An aspartate at the start of a loop, just beyond a short strand, sat in the middle of this site on a MaoC family dehydratase from Pseudomonadota. The binder was an antibody Fv.

Target: MKAGDVIGPVKVDGIPTQTIRAWSGFLADPNPIHLDPAAVAAIGLGNQVISQGPLNLAIVMNLLTSNLGKVQIEQLESRFVGNVFAAEPLIAQGRICAVENDRVTCEATLEAEGRGPVITCTATLRVVP

Starting design: VH: QVQLKQSDAELVKPGASVKISCKASGYNFLDYNIHWVKQKPEQGLDWIGYIHASDDITKYNEKFKDKVTLTADKSSSTASMHLNSLTSEDSAVYFCKRSQVNSYYWGQGTTLTVSS VL: DILMTQSHKFMSTSVGDRVSITCKASQDVLLLLAWYQQKPGRSPKVLIYSATKRYTGVPDRFTGSGSGTDFTLTISNVQSEDLTDYFCQQDYSTPDTFGVGTKLELK

Numbering is sequential along each chain, and residues given without an antibody chain are the target's. That aspartate, D13, was met by heavy-chain N33 and Q100. CDR-H2 covered G14, P16, T17, A87 and P89, while the light chain reached P9, K11, I91 and E113. Every structure and outcome here reflects a prediction of the interface, not an experiment. Each mutant was built on, and compared with, the best design so far, the incumbent.

## Mutant 1

Heavy-chain D55T with light-chain D96K ranked lower. The heavy-chain aspartate had hydrogen-bonded to both the backbone and side chain of T17, which threonine only grazed. The new lysine formed a salt bridge with E113 but sat near the like-charged K11, so either edit could have cost something.

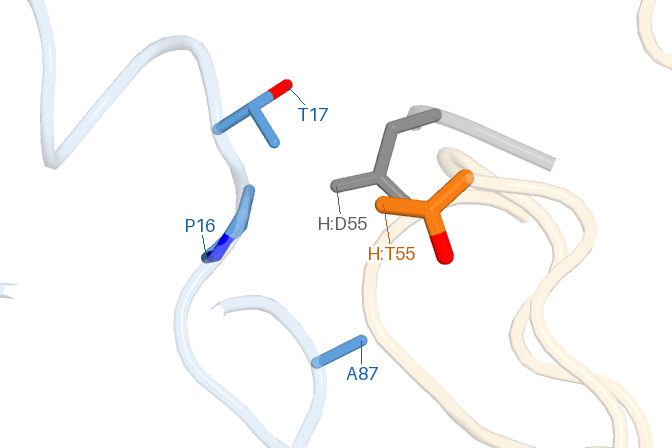
Heavy-chain D55T, with the old side chain gray, the new one orange, and target P16, T17 and A87 blue. Only one of the repeated predictions is pictured each time, with dashes for its possible hydrogen bonds; only those that persist from model to model count as bonds in the text.

## Mutant 2

Heavy-chain Y50G with light-chain L31D and L32F was predicted to be very damaging. The tyrosine had rested on P89 and both leucines on P9, nonpolar partners suited to proline rings. No reliable complex emerged, so the damage could not be traced.

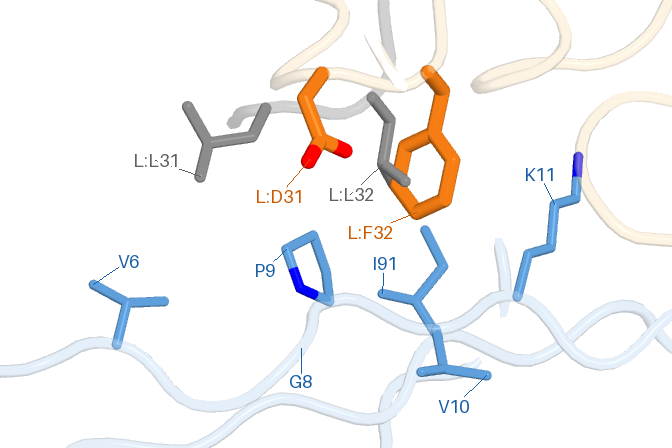
Light-chain L32F and L31D near target V6, P9, V10 and I91.

## Mutant 3

Heavy-chain D55K with light-chain Y92M ranked far lower. The antibody could not be placed with confidence. Lysine cannot accept hydrogen bonds from T17 as aspartate can, and methionine lacks the ring that lay against I91; either may have mattered.

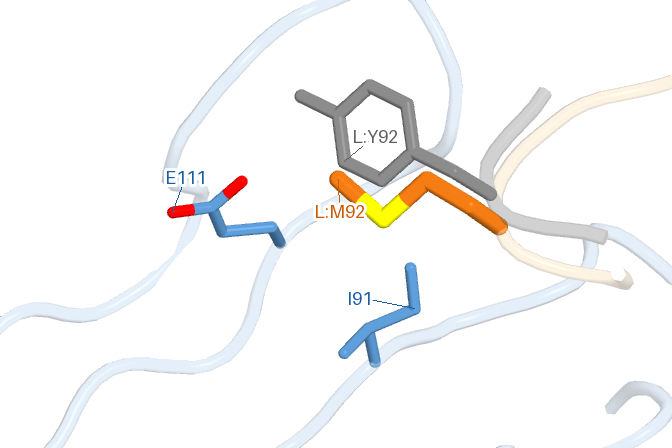
Light-chain Y92M beside target I91 and E111.

## Mutant 4

Heavy-chain I57V with light-chain S93I and T94S improved predicted binding, and all three were carried forward. Valine kept the A87 contact but let go of Q48, while isoleucine only brushed K11 and E113. Serine retained the backbone hydrogen bond to E113 and traded packing for a side-chain bond, and heavy-chain S54 settled against P16. The added hydrogen bond plausibly helped, though no edit was tested alone.

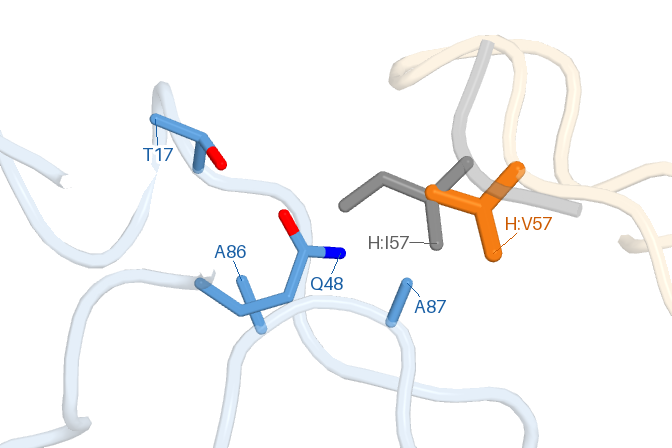
Heavy-chain I57V near target Q48 and A87.

## Mutant 5

Light-chain S94D and D96T were together predicted to be harmful. Aspartate gained a salt bridge to K11 but put a negative charge beside E113, where serine had offered a hydrogen bond. Repulsion may have outweighed the gain. Light-chain position 96 made no lasting contact either way.

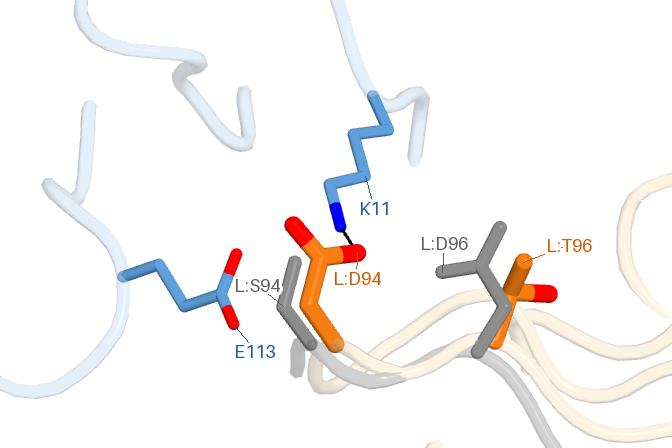
Light-chain S94D and D96T with target K11 and E113.

## Mutant 6

With heavy-chain D55L and light-chain L30N and I93R, predicted binding was sharply reduced. Asparagine gained a hydrogen bond to Q93 and arginine a salt bridge to E111. Leucine, however, lost the aspartate's hold on P16 and T17, suggesting that new polar contacts elsewhere could not replace that anchor.

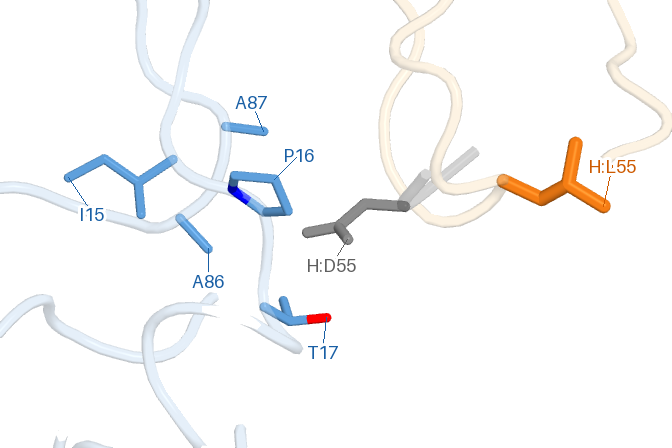
Heavy-chain D55L near target P16, T17 and A87.

## Mutant 7

Heavy-chain D31E and Y50T with light-chain Y92N ranked far lower. No dependable pose was found. In the incumbent, heavy-chain D31 only skimmed D13, whereas heavy-chain Y50 covered P89 and light-chain Y92 lay against I91 and hydrogen-bonded to E111. The lost tyrosines seemed the likelier cause.

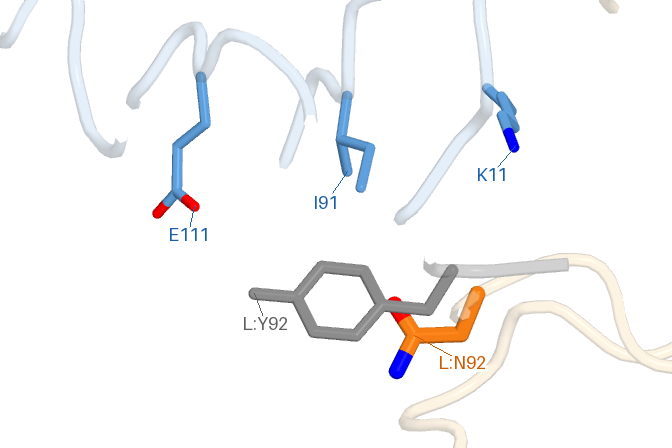
Light-chain Y92N with target K11, I91 and E111.

## Mutant 8

Combining heavy-chain Y50W and D55F with light-chain L30S was predicted to be very harmful. The complex was too uncertain to read. Phenylalanine cannot reproduce the hydrogen bonds to T17, and tryptophan may have crowded P89; the replaced leucine had been marginal to the interface.

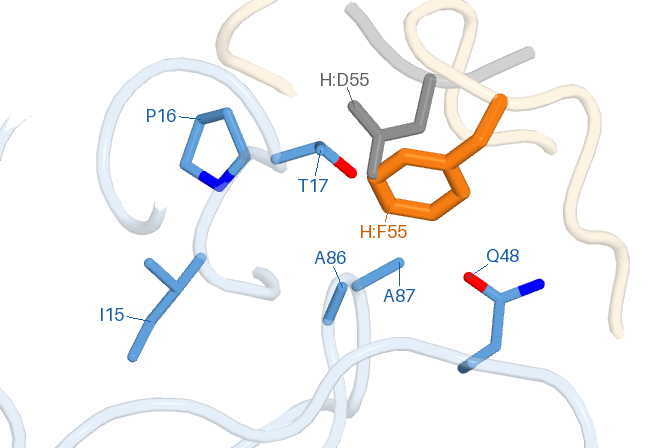
Heavy-chain D55F near target P16, T17, Q48 and A87.

## Mutant 9

Heavy-chain Y50H with light-chain L31I and S94I greatly reduced predicted binding. The edits changed the ring facing P89, reshaped the side chain over V6 and P9, and removed the hydroxyl bonded to E113. Without a trustworthy pose, none could be singled out.

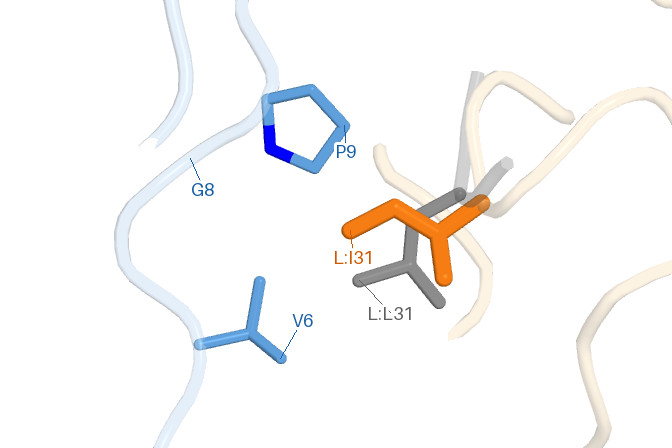
Light-chain L31I, laid onto the earlier design's pose, with target V6, G8 and P9.

## Mutant 10

The mutant carrying heavy-chain D31N and V57M ranked lower. Asparagine, like aspartate, hardly reached D13, while methionine kept A87 and extended to Q48. Heavy-chain Q100 lost its hydrogen bond to the D13 backbone, a possible cost, but contacts at the edited positions did not explain the drop.

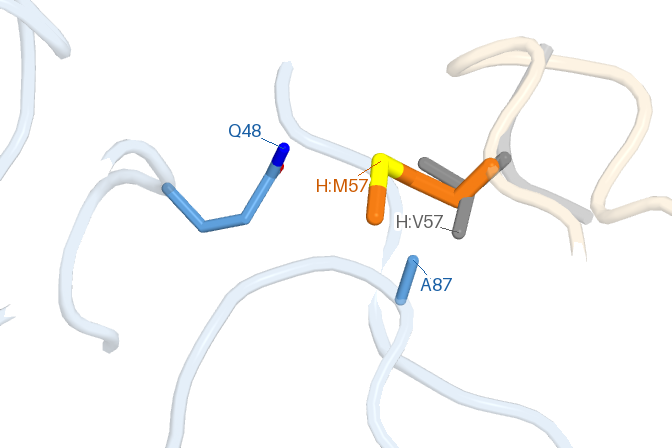
Heavy-chain V57M beside target Q48 and A87.

## Mutant 11

Light-chain L30M, L31H and Y92L were predicted to be strongly damaging as a set. Methionine leaned on Q93, and histidine kept the contacts with V6 and P9. The new leucine, though, lost tyrosine's packing against I91 and E111 and its hydrogen bond to the latter, probably the main liability.

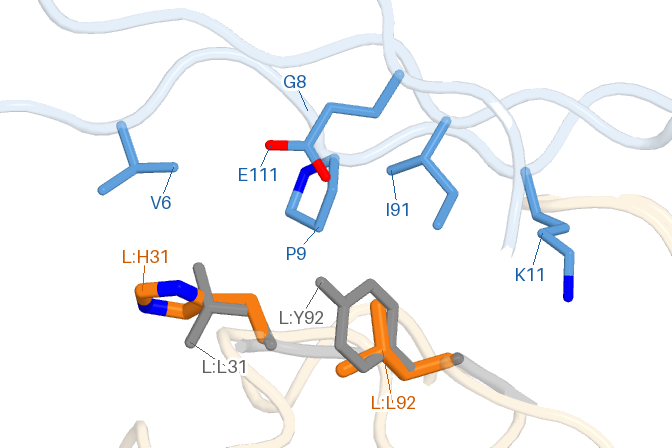
Light-chain Y92L and L31H with target V6, P9, I91 and E111.

## Mutant 12

Heavy-chain D55Q with light-chain Y92L and S94I ranked far below the incumbent. No convincing complex formed in the prediction. Side chains that had hydrogen-bonded to T17, E111 and E113 were replaced at once, which may have loosened both antibody chains.

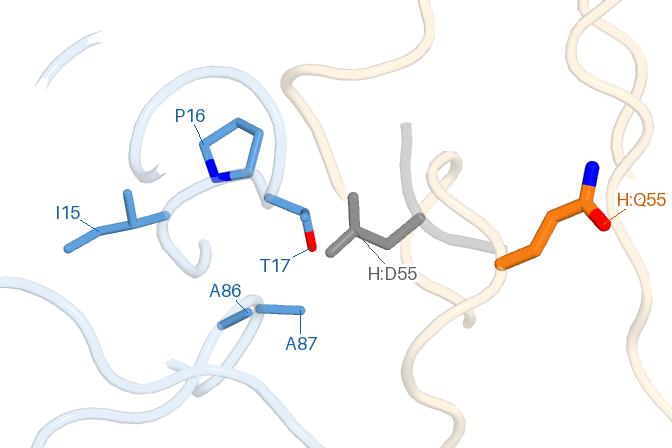
Heavy-chain D55Q near target P16, T17 and A87.

## Mutant 13

Predicted binding was greatly reduced by heavy-chain N33G with light-chain L32F and D96S. Glycine removed an amide bonded to D13, and phenylalanine may have been too bulky for leucine's place against P9, V10 and I91. Light-chain D96 had no stable contact to lose. The pose was too doubtful to check these ideas.

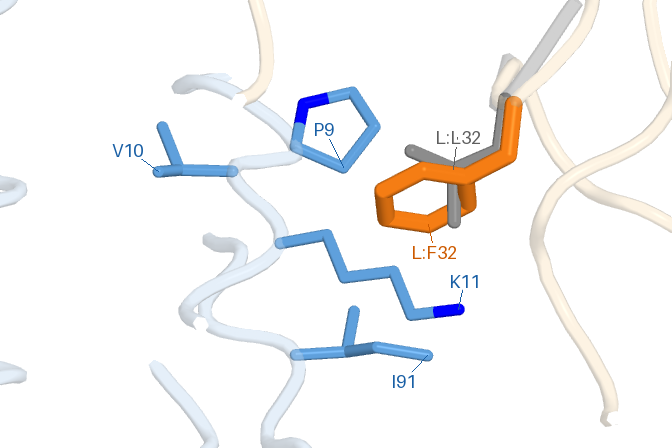
Light-chain L32F among target P9, V10, K11 and I91.

## Mutant 14

Heavy-chain Q100N with light-chain D96W was predicted to be very harmful. Glutamine had packed against V12 and D13 and hydrogen-bonded to the D13 backbone. Asparagine, a methylene shorter, scarcely met D13, suggesting that reach mattered. Tryptophan added packing on K11 and P89, though its bulk may have carried its own cost.

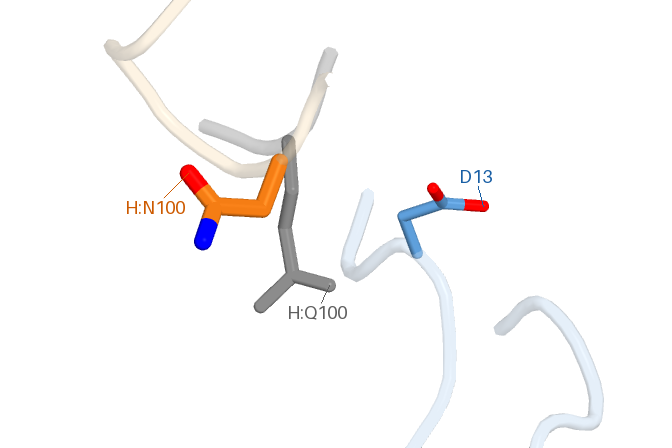
Heavy-chain Q100N beside target D13, with the old binder laid onto the new pose.

## Mutant 15

Light-chain L32P with S94D ranked far lower. The antibody's placement was unresolved. Proline may have distorted CDR-L1 and given up leucine's packing on P9, V10 and I91, while aspartate again risked repelling E113.

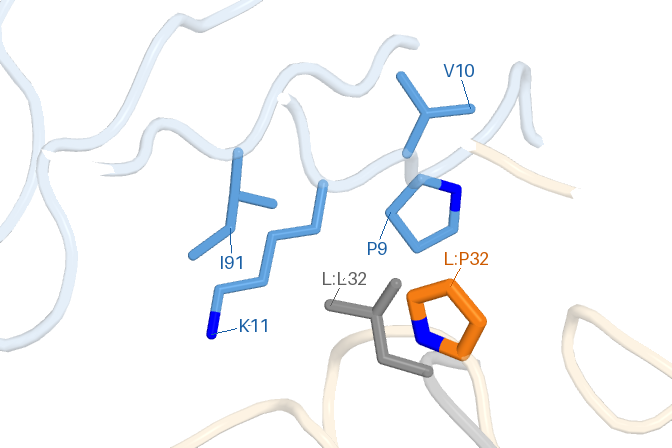
Light-chain L32P, laid onto the earlier design's pose, with target P9, V10 and I91.

## Mutant 16

Heavy-chain Q100H with light-chain L31R was predicted to be advantageous and became the incumbent. Histidine preserved glutamine's packing on V12 and D13 and its bond to the D13 backbone; arginine, like leucine, lay over V6 and P9. The gains appeared nearby: heavy-chain V101 formed a backbone-to-backbone hydrogen bond with K11, and light-chain S50 bonded to the P9 backbone. Together the edits may have seated the antibody better along this stretch.

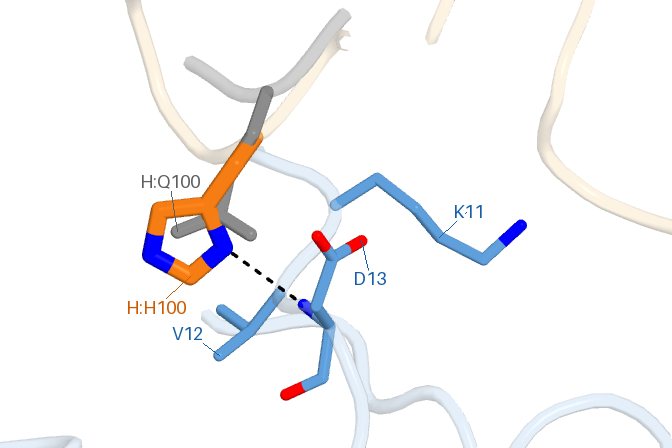
Heavy-chain Q100H with target K11, V12 and D13.

## Mutant 17

Light-chain R31K with Y92Q reduced predicted binding. Lysine kept P9 but lost V6. Glutamine only grazed I91 and made no bond to E111, suggesting that a flexible polar side chain was a poor substitute for a hydroxyl held on a ring.

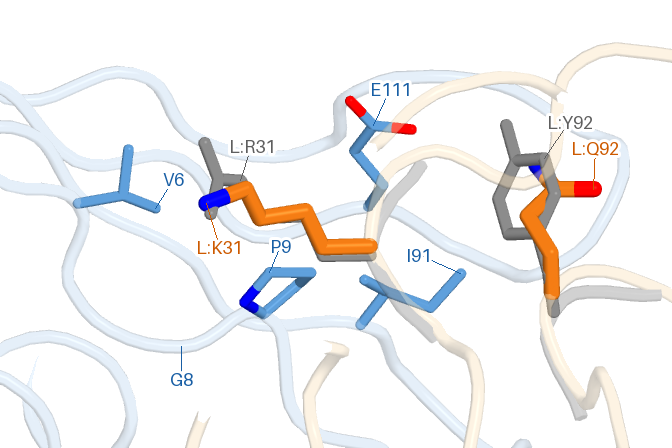
Light-chain Y92Q and R31K with target V6, P9, I91 and E111.

## What this target wants

The best design was mutant 16, carrying heavy-chain I57V and Q100H and light-chain L31R, S93I and T94S. It ranked far higher than the start, with a confidently predicted interface.

Final design: VH: QVQLKQSDAELVKPGASVKISCKASGYNFLDYNIHWVKQKPEQGLDWIGYIHASDDVTKYNEKFKDKVTLTADKSSSTASMHLNSLTSEDSAVYFCKRSHVNSYYWGQGTTLTVSS VL: DILMTQSHKFMSTSVGDRVSITCKASQDVLRLLAWYQQKPGRSPKVLIYSATKRYTGVPDRFTGSGSGTDFTLTISNVQSEDLTDYFCQQDYISPDTFGVGTKLELK

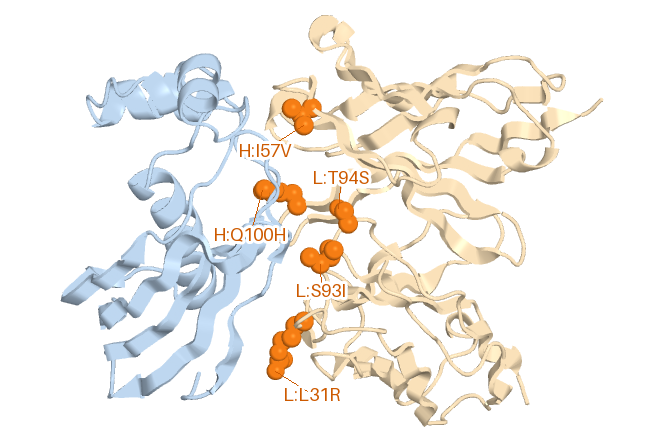
The final complex, target pale blue and binder pale orange, with side chains that differ from the start as orange spheres.

On the heavy chain, the predictions favored polar groups along the loop from D13 to T17: asparagine at 33 for D13, histidine at 52 for the G14 backbone, aspartate at 55 for T17, and histidine at 100, able to reach the D13 backbone. Heavy-chain Y50, V57 and V101 supplied packing on P89, A87 and V10.

On the light chain, they favored a side chain at 31 spanning V6 and P9, leucine at 32 against the nonpolar patch, tyrosine at 92 for I91 and E111, and a small hydroxyl at 94 for E113.

They argued against replacing heavy-chain Y50 or D55 or light-chain L32 or Y92, shortening heavy-chain residue 100, or placing like charges beside K11 or E113. Because edits always came in groups, these preferences are inferences, but new contacts repeatedly failed to rescue mutants that had lost established hydrogen bonds.